Scientist: What is the target, and where does the binder sit on it?

Colleague: It is an acylphosphatase from Candidatus Azambacteria. The site spans a helix rich in charged residues, the loop leading into it, and the end of the chain.

Scientist: The target sequence is: MKKRITIIIYGLVQGVFFRVEAKEKAKLLGLVGWAGNEDGSVKIVAEGEEGALNQLLEWCRKGPAGARIDKVEVNWQEATQEFERFRIV

The starting design, a 93-residue minibinder, is: RKLSPEEKERAHQISDRADEVFNKNPKSEEARALIIELIDFVLGLEEAEKDKAKLRELRAEVLAAFDPDSLKAEDTLDEIRKLMRDVFARSQQ

In silico complex, binder last:
Amino acid sequence: MKKRITIIIYGLVQGVFFRVEAKEKAKLLGLVGWAGNEDGSVKIVAEGEEGALNQLLEWCRKGPAGARIDKVEVNWQEATQEFERFRIV
Amino acid sequence: RKLSPEEKERAHQISDRADEVFNKNPKSEEARALIIELIDFVLGLEEAEKDKAKLRELRAEVLAAFDPDSLKAEDTLDEIRKLMRDVFARSQQ
């Protein structure tokens, strides 16, 4: 069943290619949505299969090399199916 | 050599501005110009030596018939971002 996850990652997470790596991971997992910078954090909205969304989330808890992850906020929702691809915004 | 803090900051500023302009108005000459500026910045780095042929190829594609609404334009921007990441990783040695 398709779901939507909203992930907000706090820490030293900007300027470390977080969004680039998130997009690569999302594409491999067949997920659509977006990743962007927001007030010093990284925000990710993704839709797809729940198992794939969980894999993306677990990757986000580790982050790319050079990142320091201080906190991860997660919100699960029903998929809206509004996305065609995964974008960096 | 390691990239200076100023070089890293400059690269991220160009990339972030390109993303912002591309997302708001992907057909603008400003978006195209920022993509070229990013490519040229990376081309100027010694750490990018092995990537220069690919960067010149991408540059030519952007100059020739760049369509920012196409999947090719997004793929090109993705490729440039990945090359930047690889160059930064090598420069930390």

How do they fit together?

Colleague: The structures here are computed, and every verdict on binding is a prediction from a modelled interface, not a measurement.

On binder helix 1, His12 rests against target Gly15 and Phe17, Asp16 and Asp19 form salt bridges with target Arg19, and Asn23 hydrogen-bonds to the backbone of target Ile88. On helix 4, Glu74 and Asp78 pair with target Lys23, while Met84, Arg85 and Phe88 gather around target Phe17. Each new design is compared with the best so far, which I call the template.

Scientist: What does E74K do to the starting design?

Colleague: Predicted binding is about the same, so the template stays. Binder Glu74 forms salt bridges with target Lys23 and Arg85, whereas the lysine finds no lasting partner. The binder also adopts a different pose, so this is no clean test of those bridges.

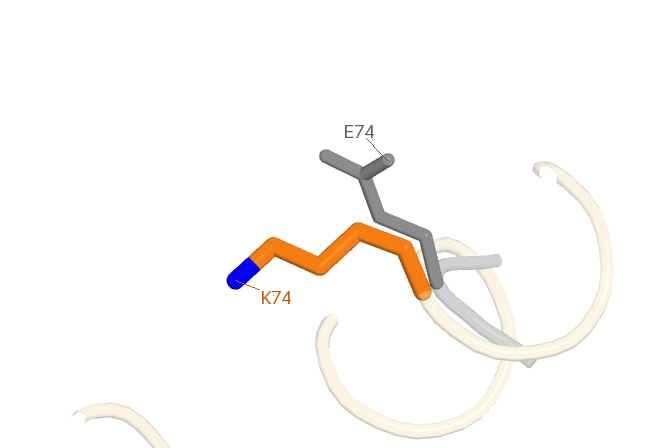
E74K, with the old binder overlaid on the new pose, the old side chain gray and the new one orange; target residues, blue in close-ups, are too distant to appear. Throughout, dashed lines are the polar contacts of just the one model drawn; the description keeps to bonds found in a majority of the models.

Scientist: What about D19E together with D78E?

Colleague: The pair is predicted to weaken binding greatly and is dropped. Binder Asp19 and Asp78 pair with target Arg19 and Lys23 respectively, but with glutamates the binder cannot be placed reliably. The charges are unchanged, so the extra length may be the trouble at either position or both.

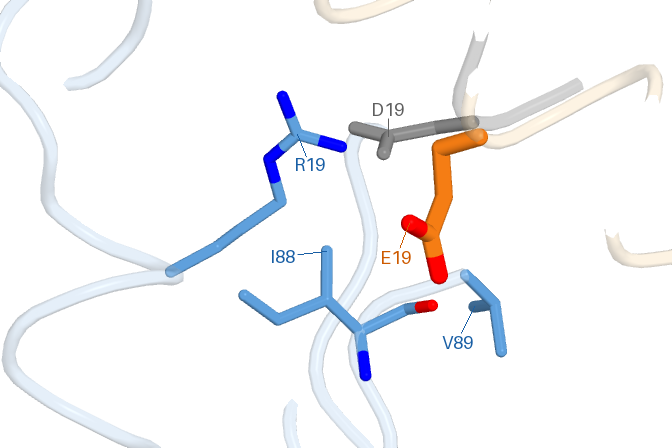
D19E overlaid on the earlier pose, with target Arg19, Ile88 and Val89.

Scientist: How does L71E with K82L fare?

Colleague: It scores above the template and replaces it. On helix 4, binder Lys82 lies against target Glu24, while leucine reaches both Glu24 and Val20. Position 71 has no steady contact before or after. Elsewhere, binder Asn23 gains contact with target Val89, and binder Arg81 is no longer near the like charge of target Lys23. Covering the nonpolar valine plausibly helps, though neither mutation is tested alone.

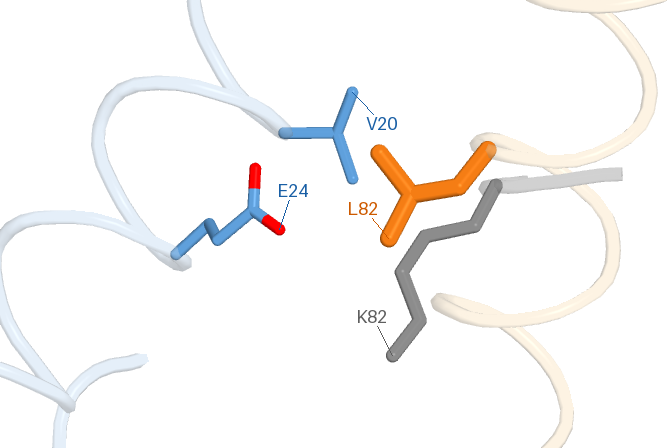
K82L beside target Val20 and Glu24.

Scientist: And R81K, on the same helix?

Colleague: The predicted effect is positive, and the mutation is kept. Binder Arg81 touches target Val20 and Ile88, while lysine retains only Val20. Binder Asp19 also loses its salt bridge to target Arg19, and binder Asn23 its contact with target Val89. These losses don't explain the gain.

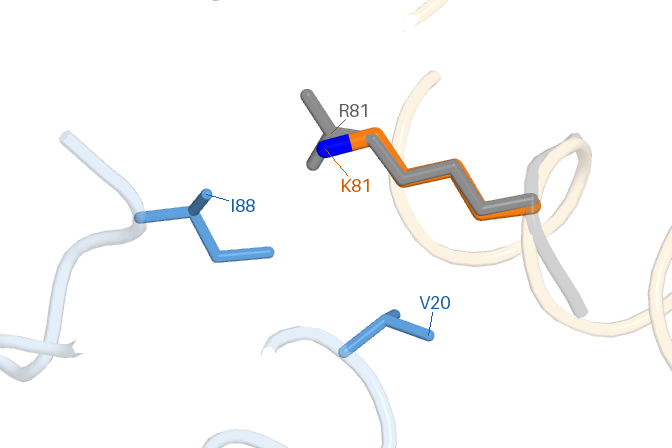
R81K with target Val20 and Ile88.

Scientist: What happens with E74D?

Colleague: It scores level with the template, so glutamate stays. In this template, binder Glu74 bridges to target Lys23, Arg85 and Arg87. The shorter aspartate reaches only Lys23, which suggests that the arginine bridges add little.

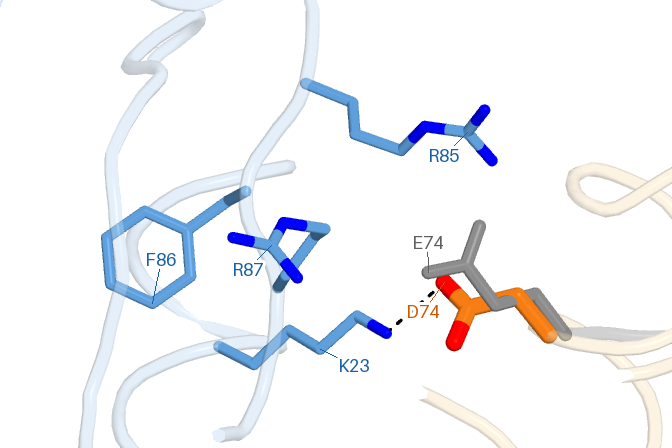
E74D with target Lys23, Arg85, Phe86 and Arg87.

Scientist: How about L82Y?

Colleague: It is predicted to weaken binding, and leucine remains. Binder Leu82 now rests on target Val20 alone, while tyrosine touches Val20 and Glu24. Despite the added contact, a bulky ring with a polar tip may fit this spot less well.

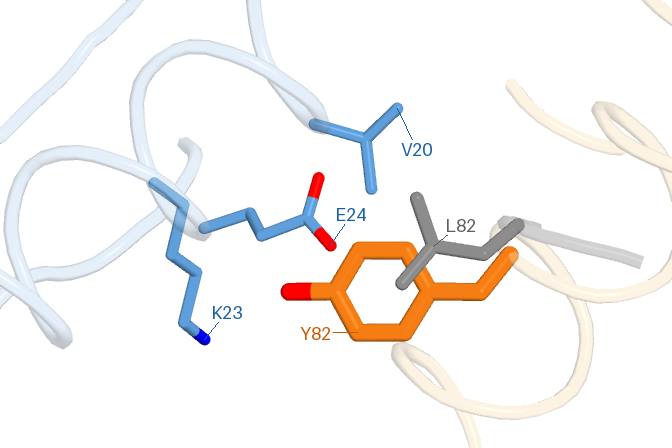
L82Y with target Val20, Lys23 and Glu24.

Scientist: What do H12N, E74R and D78L do together?

Colleague: That design scores far below the template and is set aside. No dependable binding arrangement emerges. In the template, binder His12 hydrogen-bonds to the backbone of target Gly15, and binder Glu74 and Asp78 both pair with target Lys23. Arginine and leucine probably suit that positive patch poorly, but their effects can't be separated from the loss of the histidine.

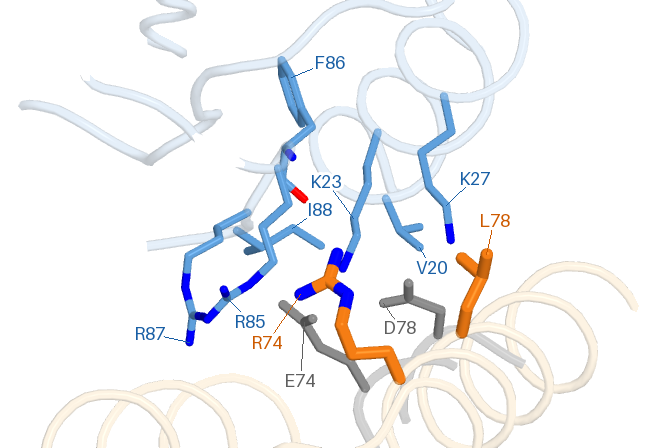
E74R and D78L overlaid on the earlier pose, near target residues including Lys23, Lys27, Arg85 and Arg87.

Scientist: And the combination of H12W, D19M and D78S?

Colleague: It is predicted to destabilize the complex severely, so none is kept. The binder's placement is again uncertain. Tryptophan may be too large for the space binder His12 occupies by target Gly15 and Phe17, and serine cannot form Asp78's salt bridge to target Lys23. Binder Asp19 only grazes target Arg19 and Ile88 in the template, yet any of these mutations could contribute.

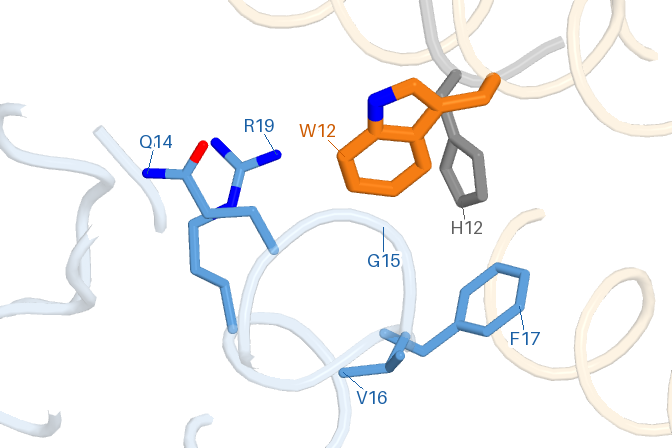
H12W with target Gln14, Gly15, Val16, Phe17 and Arg19.

Scientist: What does L82S do?

Colleague: Its predicted effect is negative, and the template is unchanged. Serine gives up leucine's packing against target Val20 and merely brushes target Glu24. Taken with the tyrosine result, this suggests that binder position 82 prefers a medium-sized nonpolar side chain.

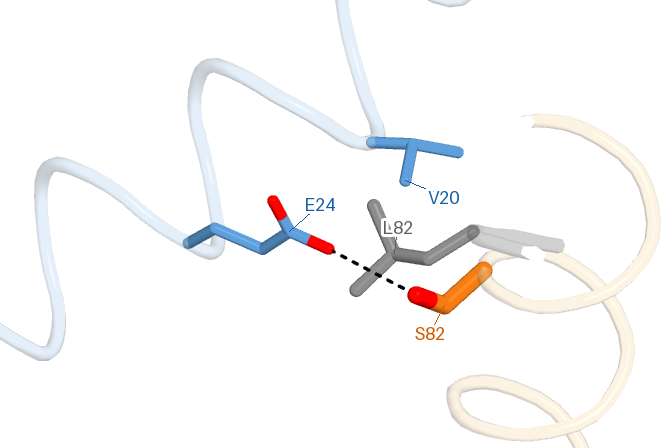
L82S with target Val20 and Glu24.

Scientist: What about A73T, also in helix 4?

Colleague: It is predicted to strengthen binding and joins the template. Neither alanine nor threonine holds a contact with the target, and binder His12 loses its hydrogen bond to target Gly15. The contacts offer no reason for the improvement.

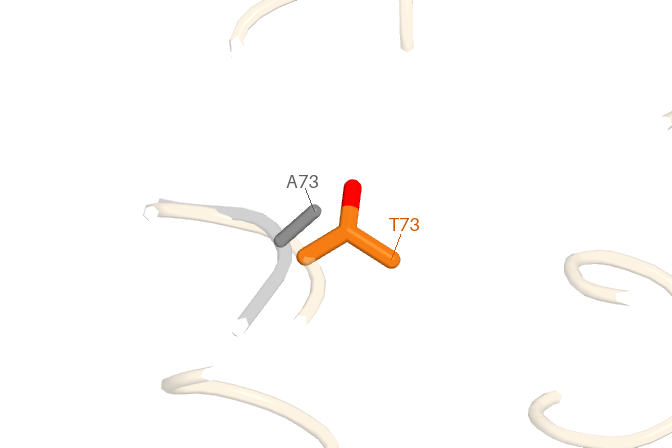
A73T, with no target residue near enough to draw.

Scientist: How does D19Q, in helix 1, turn out?

Colleague: It is predicted to stabilize the complex and is carried forward. Where binder Asp19 only skims target Arg19 and Ile88, glutamine lies against Ile88 and hydrogen-bonds to its backbone. Glutamate has similar reach, but an amide can also donate hydrogen bonds, which may matter here. The earlier D19E came with another mutation, so it gives no direct comparison.

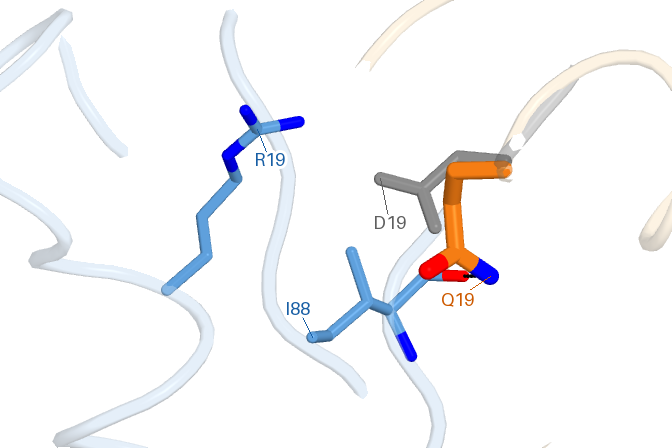
D19Q with target Arg19 and Ile88.

Scientist: And M84F, toward the end of helix 4?

Colleague: This design scores below the template, so methionine stays. Both side chains sit against target Phe17, so the contacts alone don't account for the drop. Flexible methionine may mould to that ring better than a second rigid ring can.

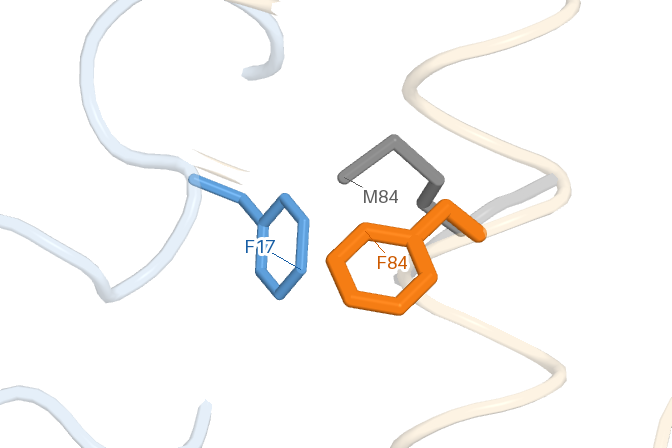
M84F beside target Phe17.

Scientist: What comes of A48L, D51S and P68E together?

Colleague: The predicted effect is positive, and this becomes the template. Binder positions 48 and 68 are in loops and 51 is in helix 3, and none engages the target steadily before or after. The contacts leave the gain unexplained, and no single mutation can take the credit.

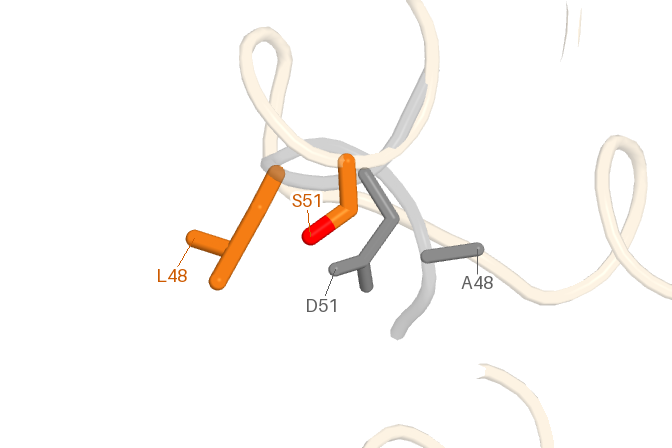
A48L and D51S, with the old binder overlaid on the new pose and no target residue in range.

Scientist: What does M84F do on this template?

Colleague: Here it is predicted to weaken binding sharply, and it is rejected. Binder Met84 rests on target Phe17, while the phenylalanine version has no trustworthy pose. Both templates therefore favor methionine, possibly for its flexibility.

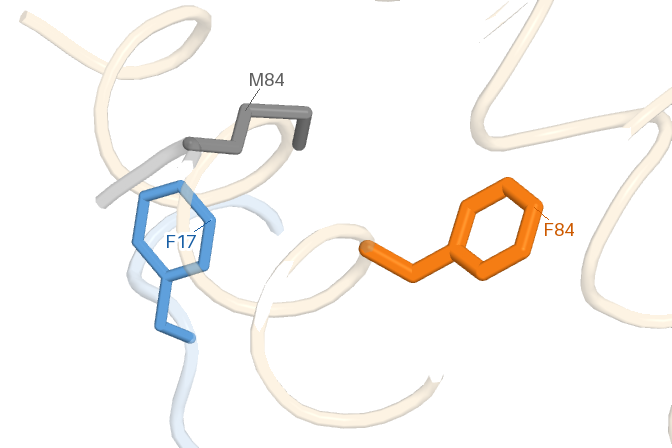
M84F overlaid on the earlier pose, with target Phe17.

Scientist: How about K8L, in helix 1?

Colleague: It scores far below the template, and lysine is retained. Binder Lys8 has no persistent target contact, yet with leucine the complex cannot be modelled with confidence. Trading a charge for a greasy side chain might affect the binder itself, but that is conjecture.

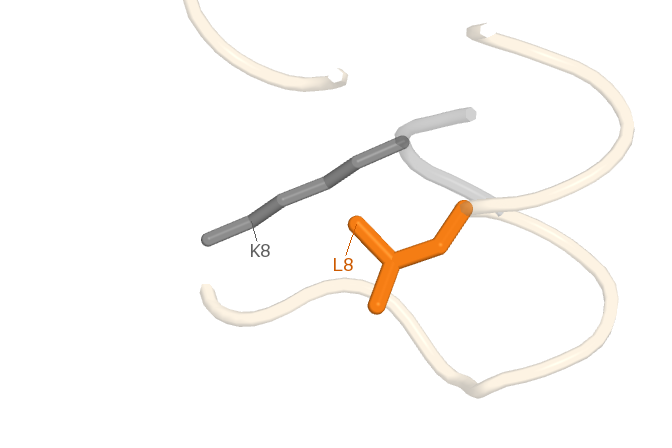
K8L overlaid on the earlier pose, with no target residue close enough to show.

Scientist: And A11G, in the same helix?

Colleague: The predicted effect is strongly negative, so alanine stays. Neither residue makes a steady target contact, but the binder shifts to a different pose. Glycine tends to loosen helices, so it may unsettle the stretch that carries binder His12 and Asp16.

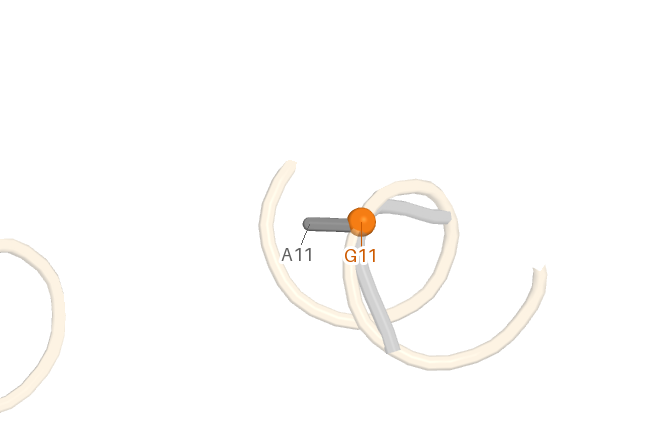
A11G, with the old binder overlaid on the new pose and no target residue nearby.

Scientist: What about E74L with D78N?

Colleague: Together they are predicted to destabilize the complex greatly, and both are discarded. Binder Glu74 bridges to target Lys23, Arg85 and Arg87, and Asp78 to Lys23. Their neutral replacements only pack, leucine against target Arg87 and asparagine against target Lys23 and Ile88.

Elsewhere, binder Gln19 gains contact with target Val89, and binder Glu71 a salt bridge to target Arg87. However, binder Lys81 nears the like charge of target Arg19, binder Asn23 loses its hydrogen bond to target Ile88, and binder Asp75 loses its bridge to target Lys27. Poorer charge matching is a likely cause, though each mutation's share is unknown.

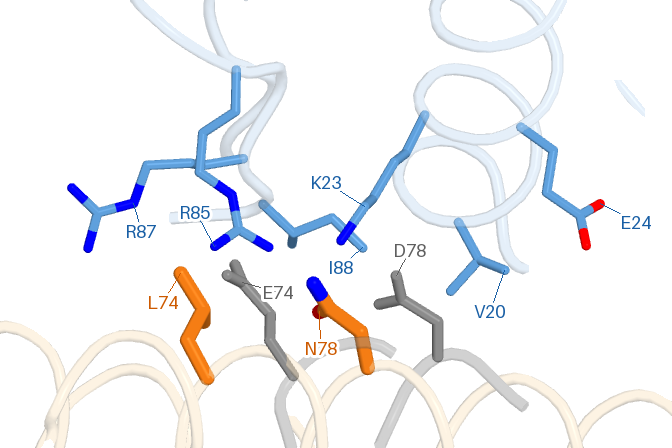
E74L and D78N with target Val20, Lys23, Glu24, Arg85, Arg87 and Ile88.

Scientist: Which design comes out best overall?

Colleague: The one carrying D19Q, A48L, D51S, P68E, L71E, A73T, R81K and K82L. It scores far above the start, and its interface is predicted with confidence. Its sequence is: RKLSPEEKERAHQISDRAQEVFNKNPKSEEARALIIELIDFVLGLEELEKSKAKLRELRAEVLAAFDEDSEKTEDTLDEIKLLMRDVFARSQQ

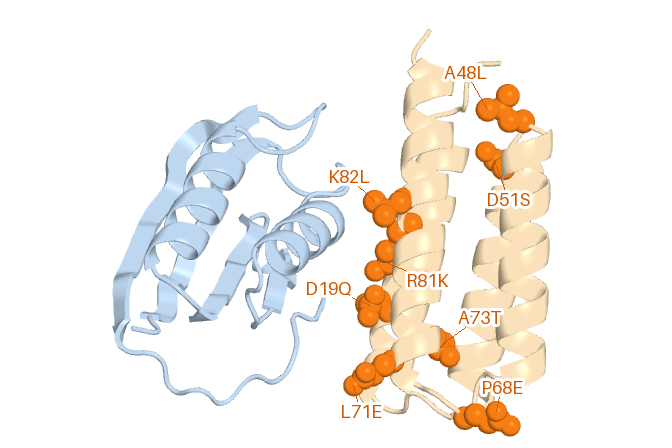
The final complex, with the target pale blue, the binder pale orange and the side chains that differ from the start as orange spheres.

Scientist: So what does this target want from a binder?

Colleague: The predictions favor acidic residues along helix 4, facing target Lys23, Lys27, Arg85 and Arg87. Binder Glu71, Glu74, Asp75 and Asp78 fill that role in the final model. Position 74 alone tolerates aspartate, or lysine with a changed pose. Every design that replaces Asp78 scores far lower, although each carries other mutations too.

They also favor well-fitted packing. Target Phe17 is covered by binder His12, Met84, Arg85 and Phe88, with methionine preferred to phenylalanine at 84. Beside target Val20, lysine does better than arginine at binder position 81, and leucine better than tyrosine or serine at 82.

Among the polar contacts, the amides of binder Gln19 and Asn23 hydrogen-bond to the backbone of target Ile88, binder Asp16 pairs with target Arg19, and binder Arg85 with target Glu21. The predictions argue against removing the acids at binder positions 74 and 78 together, and against leucine at 8 or glycine at 11, even though Lys8 and Ala11 make no steady contact with the target.